The starting design is a nanobody that sits against a helix and the adjoining loop of its target, an HNH nuclease domain-containing protein.

Target sequence: MKLSKTENLKFRQFLAYEYPVCQICGKAPSDDAHHVRYGCYGADKDDRKQIAVCRACHDWCHDHKHESIEKYEELADENWAEYEASL

Starting nanobody: QWQLVESGGGLVQAGGSLRLSCTASGFTVSDYVMGWYRQTAGNEREWVAFIKRDGRTLYADSVKGRFTISRDNAKNTVYLQMNSLKPEDTAVYYCATRIPAEDWGEEYWGQGTPVTVSS

Modelled complex:
Amino acid sequence: MKLSKTENLKFRQFLAYEYPVCQICGKAPSDDAHHVRYGCYGADKDDRKQIAVCRACHDWCHDHKHESIEKYEELADENWAEYEASL
Amino acid sequence: QWQLVESGGGLVQAGGSLRLSCTASGFTVSDYVMGWYRQTAGNEREWVAFIKRDGRTLYADSVKGRFTISRDNAKNTVYLQMNSLKPEDTAVYYCATRIPAEDWGEEYWGQGTPVTVSS
């Protein structure tokens, strides 16, 4: 699923304000949004499946794509649900 | 023009307390995630605490139970109350605000206020 540029920016801004600490480690500031389903499969990118992560955890997710999808897809879905509820 | 000014740093004995202040101008602190970081020589800045727009607070594990971030909206000021200080808390402390942008939030930083904790 692709969001428009404006919709994606609003969702990413929500993530930055709501989750200023990395959602994976809980020990460092978040400084990017990571697409949980993006990197492994390109065409199956879902802009609604994003998590707020620090640089180190973002790198880990890219280095461990199958494991990161298994671990964090539910978290990404929860983030989207919280965002929709905030509208 | 946006500005953050930190104050309150100094020399303190281990076990002591300090209160840092960060006064903002050009914007309202309650509209943003506000935070404190610290940095020792030769190391990257380490996150210490955040206060979210709704007033909820978050802390690094190394400071939980000892440090308290708070906000006085009338003074447009964020505080860091540091209790039970240890020599490893010695650092320059920076106030920062998170500003979301296209590439994820940019941050404004103050000049820093040095804290030295002696044993």
């Amino acid at each position: 699923m692709k969001l428009s540029k404006t919709e994606n920016l609003k969702f990413r801004q929500f993530l930055a304000y709501e989750y200023p600490v990395c959602q994976i480690c809980g020990k460092a500031p978040s400084d990017d949004a990571h697409h949980v389903r993006y990197g492994c499969y390109g065409a199956d990118k879902d802009d609604r499946k994003q998590i707020a992560v620090c640089r180190a955890c973002h790198d880990w997710c890219h280095d461990h794509k199958h494991e990161s999808i298994e671990k964090y897809e539910e978290l990404a879905d929860e983030n989207w649900a919280e965002y929709e509820a905030s509208l | 023009q946006w500005q953050l000014v930190e104050s309150g740093g100094g020399l303190v004995q281990a076990g002591g307390s300090l209160r840092l202040s960060c006064t903002a101008s050009g914007f309202t602190v309650s509209d943003y995630v506000m935070g404190w970081y610290r940095q020792t020589a030769g190391n990257e800045r380490e996150w210490v605490a955040f206060i979210k727009r709704d007033g909820r607070t978050l802390y690094a594990d190394s400071v939980k139970g000892r440090f308290t971030i708070s906000r006085d909206n009338a003074k447009n000021t964020v505080y860091l109350q540091m209790n039970s200080l240890k020599p490893e808390d010695t650092a320059v402390y920076y106030c920062a605000t998170r500003i979301p942008a296209e590439d994820w939030g940019e941050e404004y930083w103050g000049q820093g206020t040095p804290v030295t904790v002696s044993s």

Numbering is sequential along each chain and follows no antibody scheme. All structures and outcomes here are computed predictions, plausible but untested by experiment.

In CDR1, Y32 and V33 rest on target Y17. In CDR2, F50 and L58 cover target P20 and V21, while K52 and R56 form salt bridges with target E18. In CDR3, R98 hydrogen-bonds to target P20 and S30, and W104 lies between the target's helix and residues S30 to A33. Framework residues Y37, W47 and D61 meet the target loop around K27 and P29.

Round 1 combines K52D, R98K and E102T, and is predicted to bind far worse. D52 loses the salt bridge to target E18 and may repel it. K98 keeps only the hydrogen bond to the backbone of target S30, while position 102 stays peripheral. Either loss could matter, and the starting design stands.

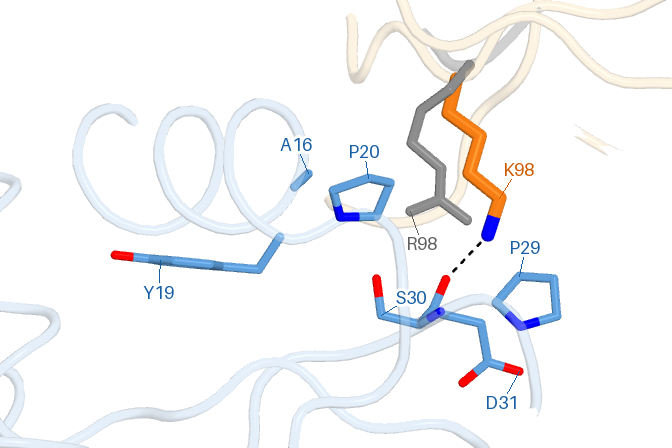
R98K near target P20 and S30, with the old side chain gray, the new one orange and target residues blue. The close-ups each come from a single predicted structure, whose polar contacts are dashed; the discussion ignores those that don't recur across predictions.

Round 2 tries G105P in CDR3, which is computed to be favorable. The glycine has no stable contact, whereas proline packs against target Q13, A16 and Y17. Its ring probably adds nonpolar contact with the helix while stiffening the loop. Binder R98 also gains hydrogen bonds to target A16 and Y17. G105P is carried forward.

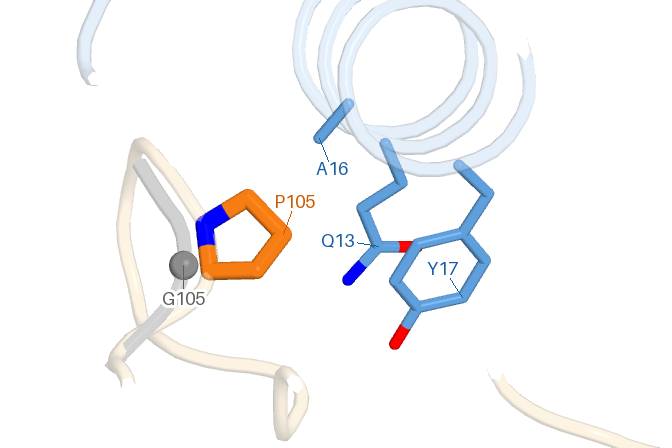
G105P beside target Q13, A16 and Y17.

In round 3, K52T and D54R together are predicted to bind better, and both are kept. T52 gives up the salt bridge to target E18 but still rests on P20. R54 only grazes target E18, E82 and S86, yet it replaces a negative charge close to E18. Relief of that repulsion may contribute, although neither mutation is tested alone.

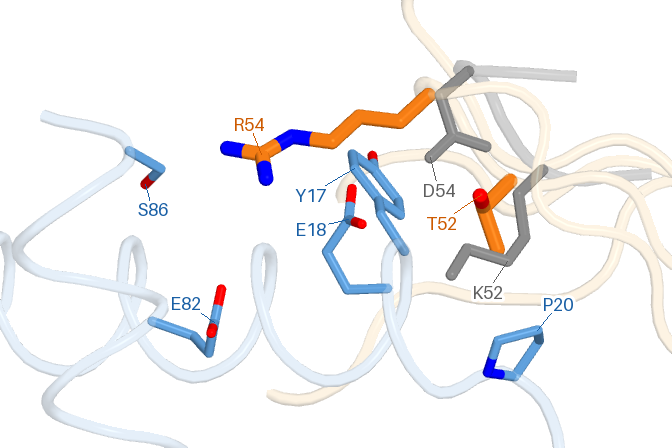
K52T and D54R with target E18, P20, E82 and S86.

Round 4 introduces V33W, R56Y and W104S, a strongly unfavorable set in the computation. No reliable placement of the nanobody emerges, so new contacts cannot be read. Serine is probably too small to replace W104, though crowding at target Y17 and P20, or losing the bond from R56 to target E18, could also contribute.

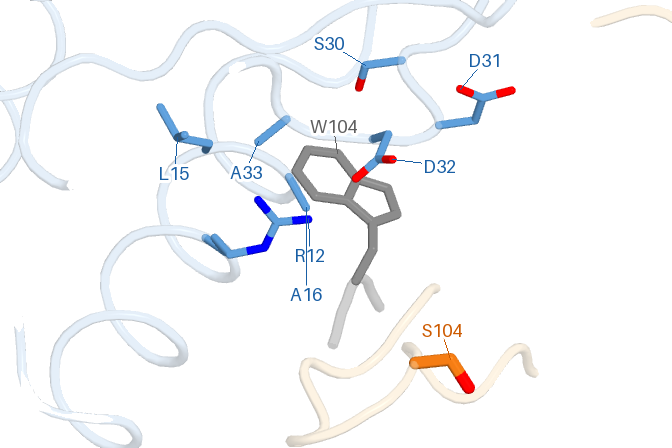
W104S, with the variant laid onto the earlier design's pose, among target R12, L15, A16 and S30 to A33.

E106R, in round 5, leaves predicted binding about the same and is not retained. Neither side chain at this CDR3 position steadily touches the target, which may be why charge reversal is tolerated.

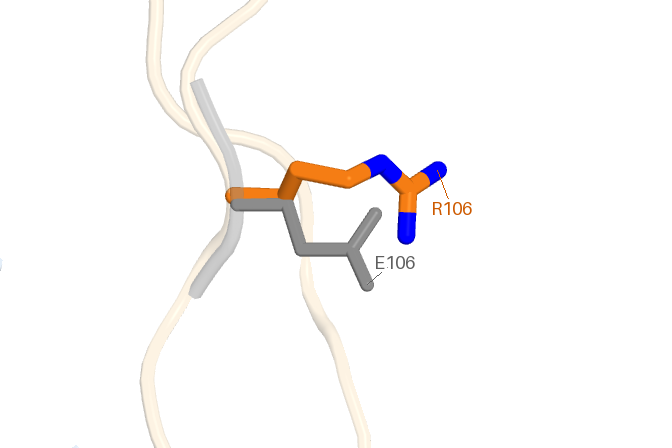
E106R, with no target residue close enough to draw.

Round 6 makes G55D in CDR2 and is computed to be neutral. Position 55 stays off the interface, and a new salt bridge from binder R54 to target E18 brings no evident benefit. The best design so far is unchanged.

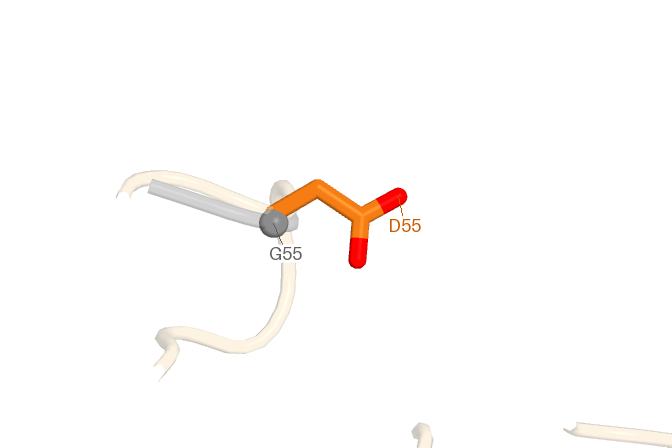
G55D, with no target residue within drawing range.

Round 7 pairs V33I with W104K, and predicted binding is much worse. I33 preserves the valine's packing on target Y17 and P20. K104, however, merely brushes target D31, where tryptophan spans R12, L15, A16, S30 to A33 and A52. A flexible, charged chain seems a poor substitute for that broad ring, though the pairing leaves the cause unproven.

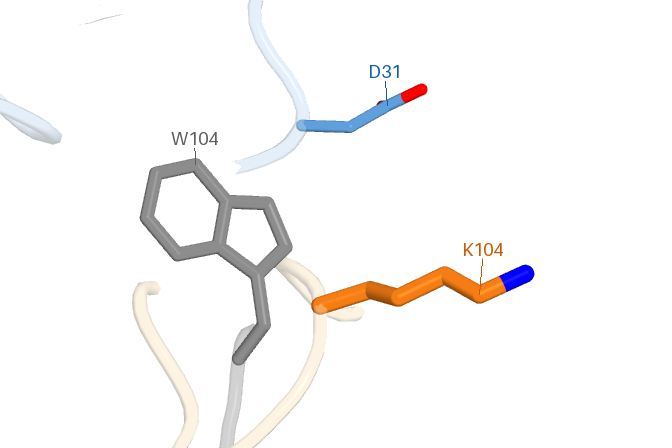
W104K near target D31, with the old binder laid onto the new pose.

With V33T and E102D, round 8 is predicted to bind worse. T33 keeps its packing and adds a hydrogen bond to the backbone of target Y17, while position 102 still skims target L9. These contacts do not explain the decline. It may instead reflect changes in CDR3, where W104 loses target R12 and P105 loses target Q13.

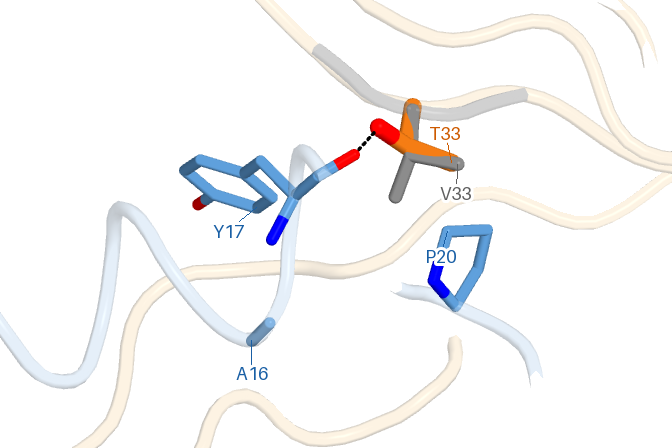
V33T beside target A16, Y17 and P20.

Round 9 brings R53F, E106R and E107M, and is computed to be favorable. In CDR2, R53 touches target Y17 and pairs with E18. Phenylalanine trades that salt bridge for packing across target F14, Y17 and E18, with a main-chain hydrogen bond to Y17. Binder T52, R54 and R56 also gain contacts with target E18. Since positions 106 and 107 remain off the interface, aromatic packing is a plausible explanation, though not an isolated one. All three mutations are carried forward.

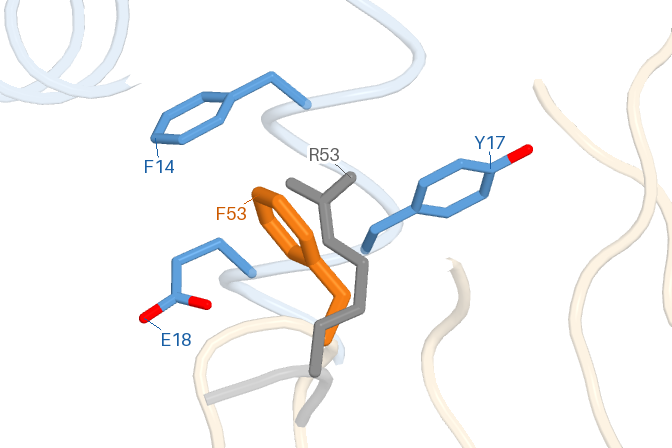
R53F against target F14, Y17 and E18.

Round 10 combines the reversion F53R with R98M and is predicted to bind worse. R53 regains its salt bridge but leaves target F14. M98 still lies against target A16 and Y17, yet its side chain cannot donate arginine's hydrogen bonds to target A16, P20 and S30. Both losses may count.

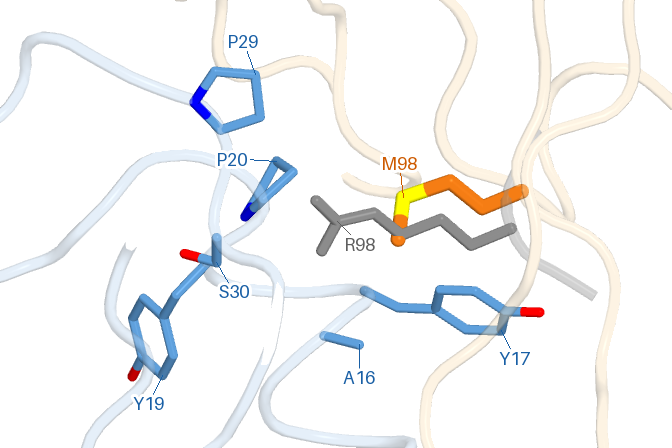
R98M among target A16, Y17, P20 and S30.

R98W and I99T, in round 11, are computed to be highly unfavorable. W98 retains packing on target A16, Y17 and P20 but loses arginine's hydrogen bonds to the target backbone. Position 99 has only glancing contact with target Y17 either way. This suggests that filling the space at position 98 is insufficient without suitable donors.

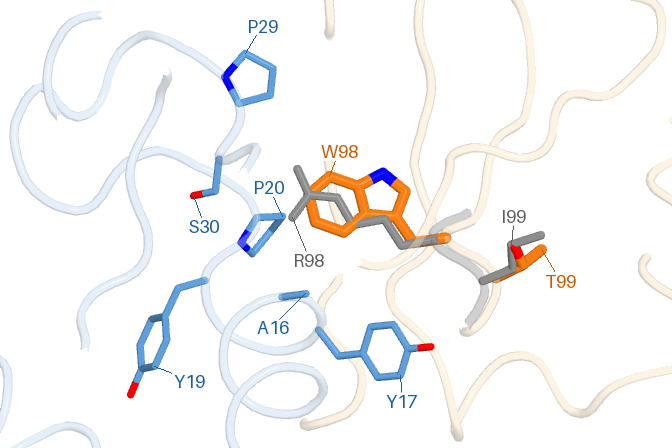
R98W and I99T near target A16, Y17, P20 and S30.

Round 12 tests L58I, which makes no appreciable difference to predicted binding. Isoleucine stays on target P20 and lets go of V21, so that contact appears dispensable at this position. The best design so far keeps leucine.

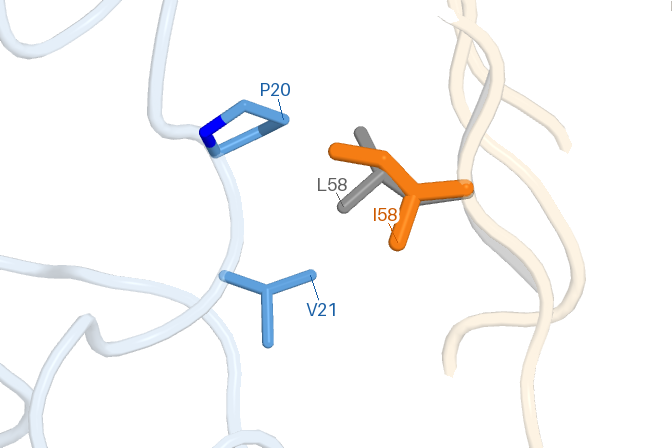
L58I beside target P20 and V21.

In round 13, T52R, L58I and D103N are predicted to bind far worse. R52 forms a salt bridge with target E18 but leaves P20, as do binder V33 and I58. N103 adds a hydrogen bond from its backbone to target R12. Because L58I alone is neutral, one reading is that the long arginine disturbs the packing around target P20, although D103N may contribute.

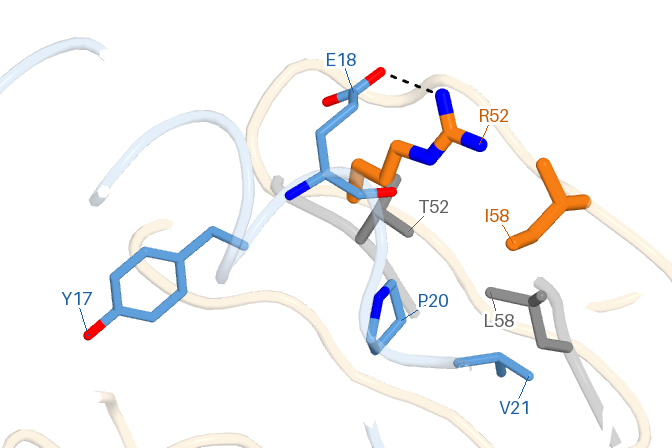
T52R and L58I with target E18, P20 and V21.

Round 14 makes Y32N, F50M and W104V, and the computed effect is very unfavorable. The nanobody cannot be placed with confidence. The mutations remove aromatic rings from target Y17, from P20 and V21, and from the site beside the helix, so lost packing is likely, but cannot be apportioned.

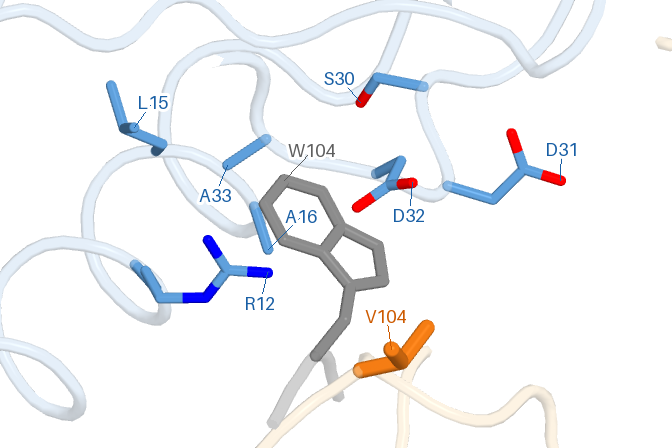
W104V with target R12, L15, A16 and S30 to A33.

Round 15 alters CDR2 through T52R, F53R and R54S, and is predicted to bind much worse. R52 again pairs with target E18 and leaves P20. Positions 53 and 54 disengage, giving up the packing on the target helix and a salt bridge to target E82. The new charge pair apparently cannot compensate.

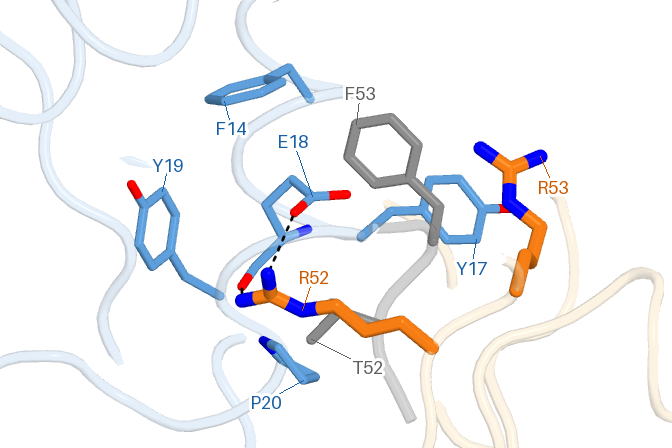
T52R and F53R near target F14, Y17, E18 and P20.

For round 16, F53Q, R98F and P105Y are computed to be strongly unfavorable. Q53 keeps only target Y17, F98 lacks arginine's side-chain hydrogen bonds, and Y105 touches target A16 but no longer Q13 or Y17. Each position loses contacts, so the damage may be shared.

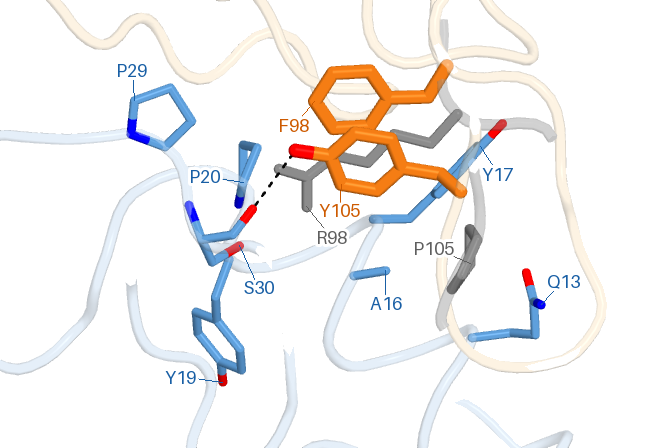
R98F and P105Y among target Q13, A16, Y17, P20 and S30.

Round 17 introduces Y32F, F50L and T52N, and predicted binding falls sharply. The nanobody shifts: F32 leaves target Y17, L50 scarcely reaches target P20 and V21, and N52 loses target E18 and P20. These modest substitutions together seem to unseat CDR1 and CDR2.

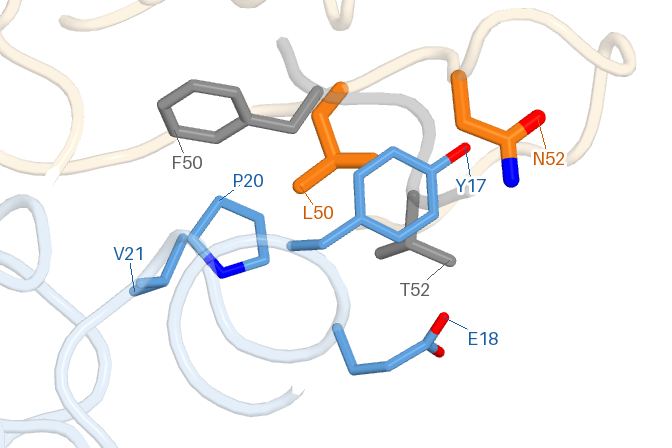
F50L and T52N beside target E18, P20 and V21.

The best design overall is that of round 9, which carries K52T, R53F, D54R, G105P, E106R and E107M. It is predicted to bind far better than the starting design, with a confidently modelled interface.

Final nanobody: QWQLVESGGGLVQAGGSLRLSCTASGFTVSDYVMGWYRQTAGNEREWVAFITFRGRTLYADSVKGRFTISRDNAKNTVYLQMNSLKPEDTAVYYCATRIPAEDWPRMYWGQGTPVTVSS

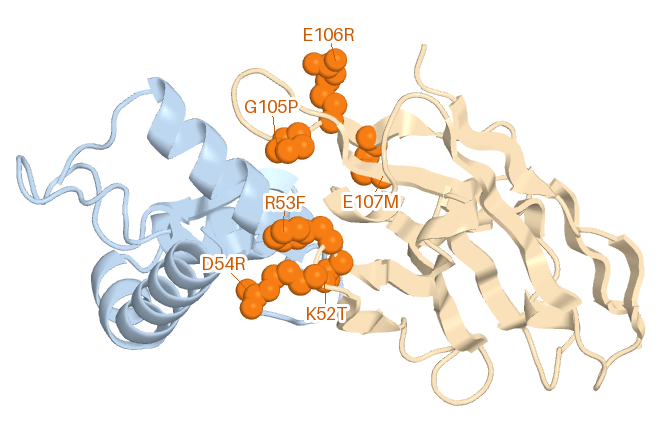
The whole final complex, with the target pale blue, the binder pale orange and side chains that differ from the start as orange spheres.

The predictions favor a binder that covers the target's helix and following loop with closely fitting side chains. In CDR3, that means tryptophan at 104 between helix and strand, arginine at 98 to donate hydrogen bonds to the target backbone, and proline at 105 against target Q13, A16 and Y17. Of these, only the proline's benefit is shown by a single mutation.

In CDR2, they favor phenylalanine at 50 over target P20 and V21, a compact threonine at 52, phenylalanine at 53 against target F14 and Y17, and arginines at 54 and 56 facing the acidic patch of target E18 and E82. Binder Y32 and V33 complete the cover of target Y17, while Y37, W47 and D61 hold the target loop.

Positions 55, 58 and 106 tolerate the single mutations tried. The predictions argue against combinations that remove the ring at 104, replace the arginine at 98 or loosen the packing around target P20, even when a new salt bridge appears in exchange.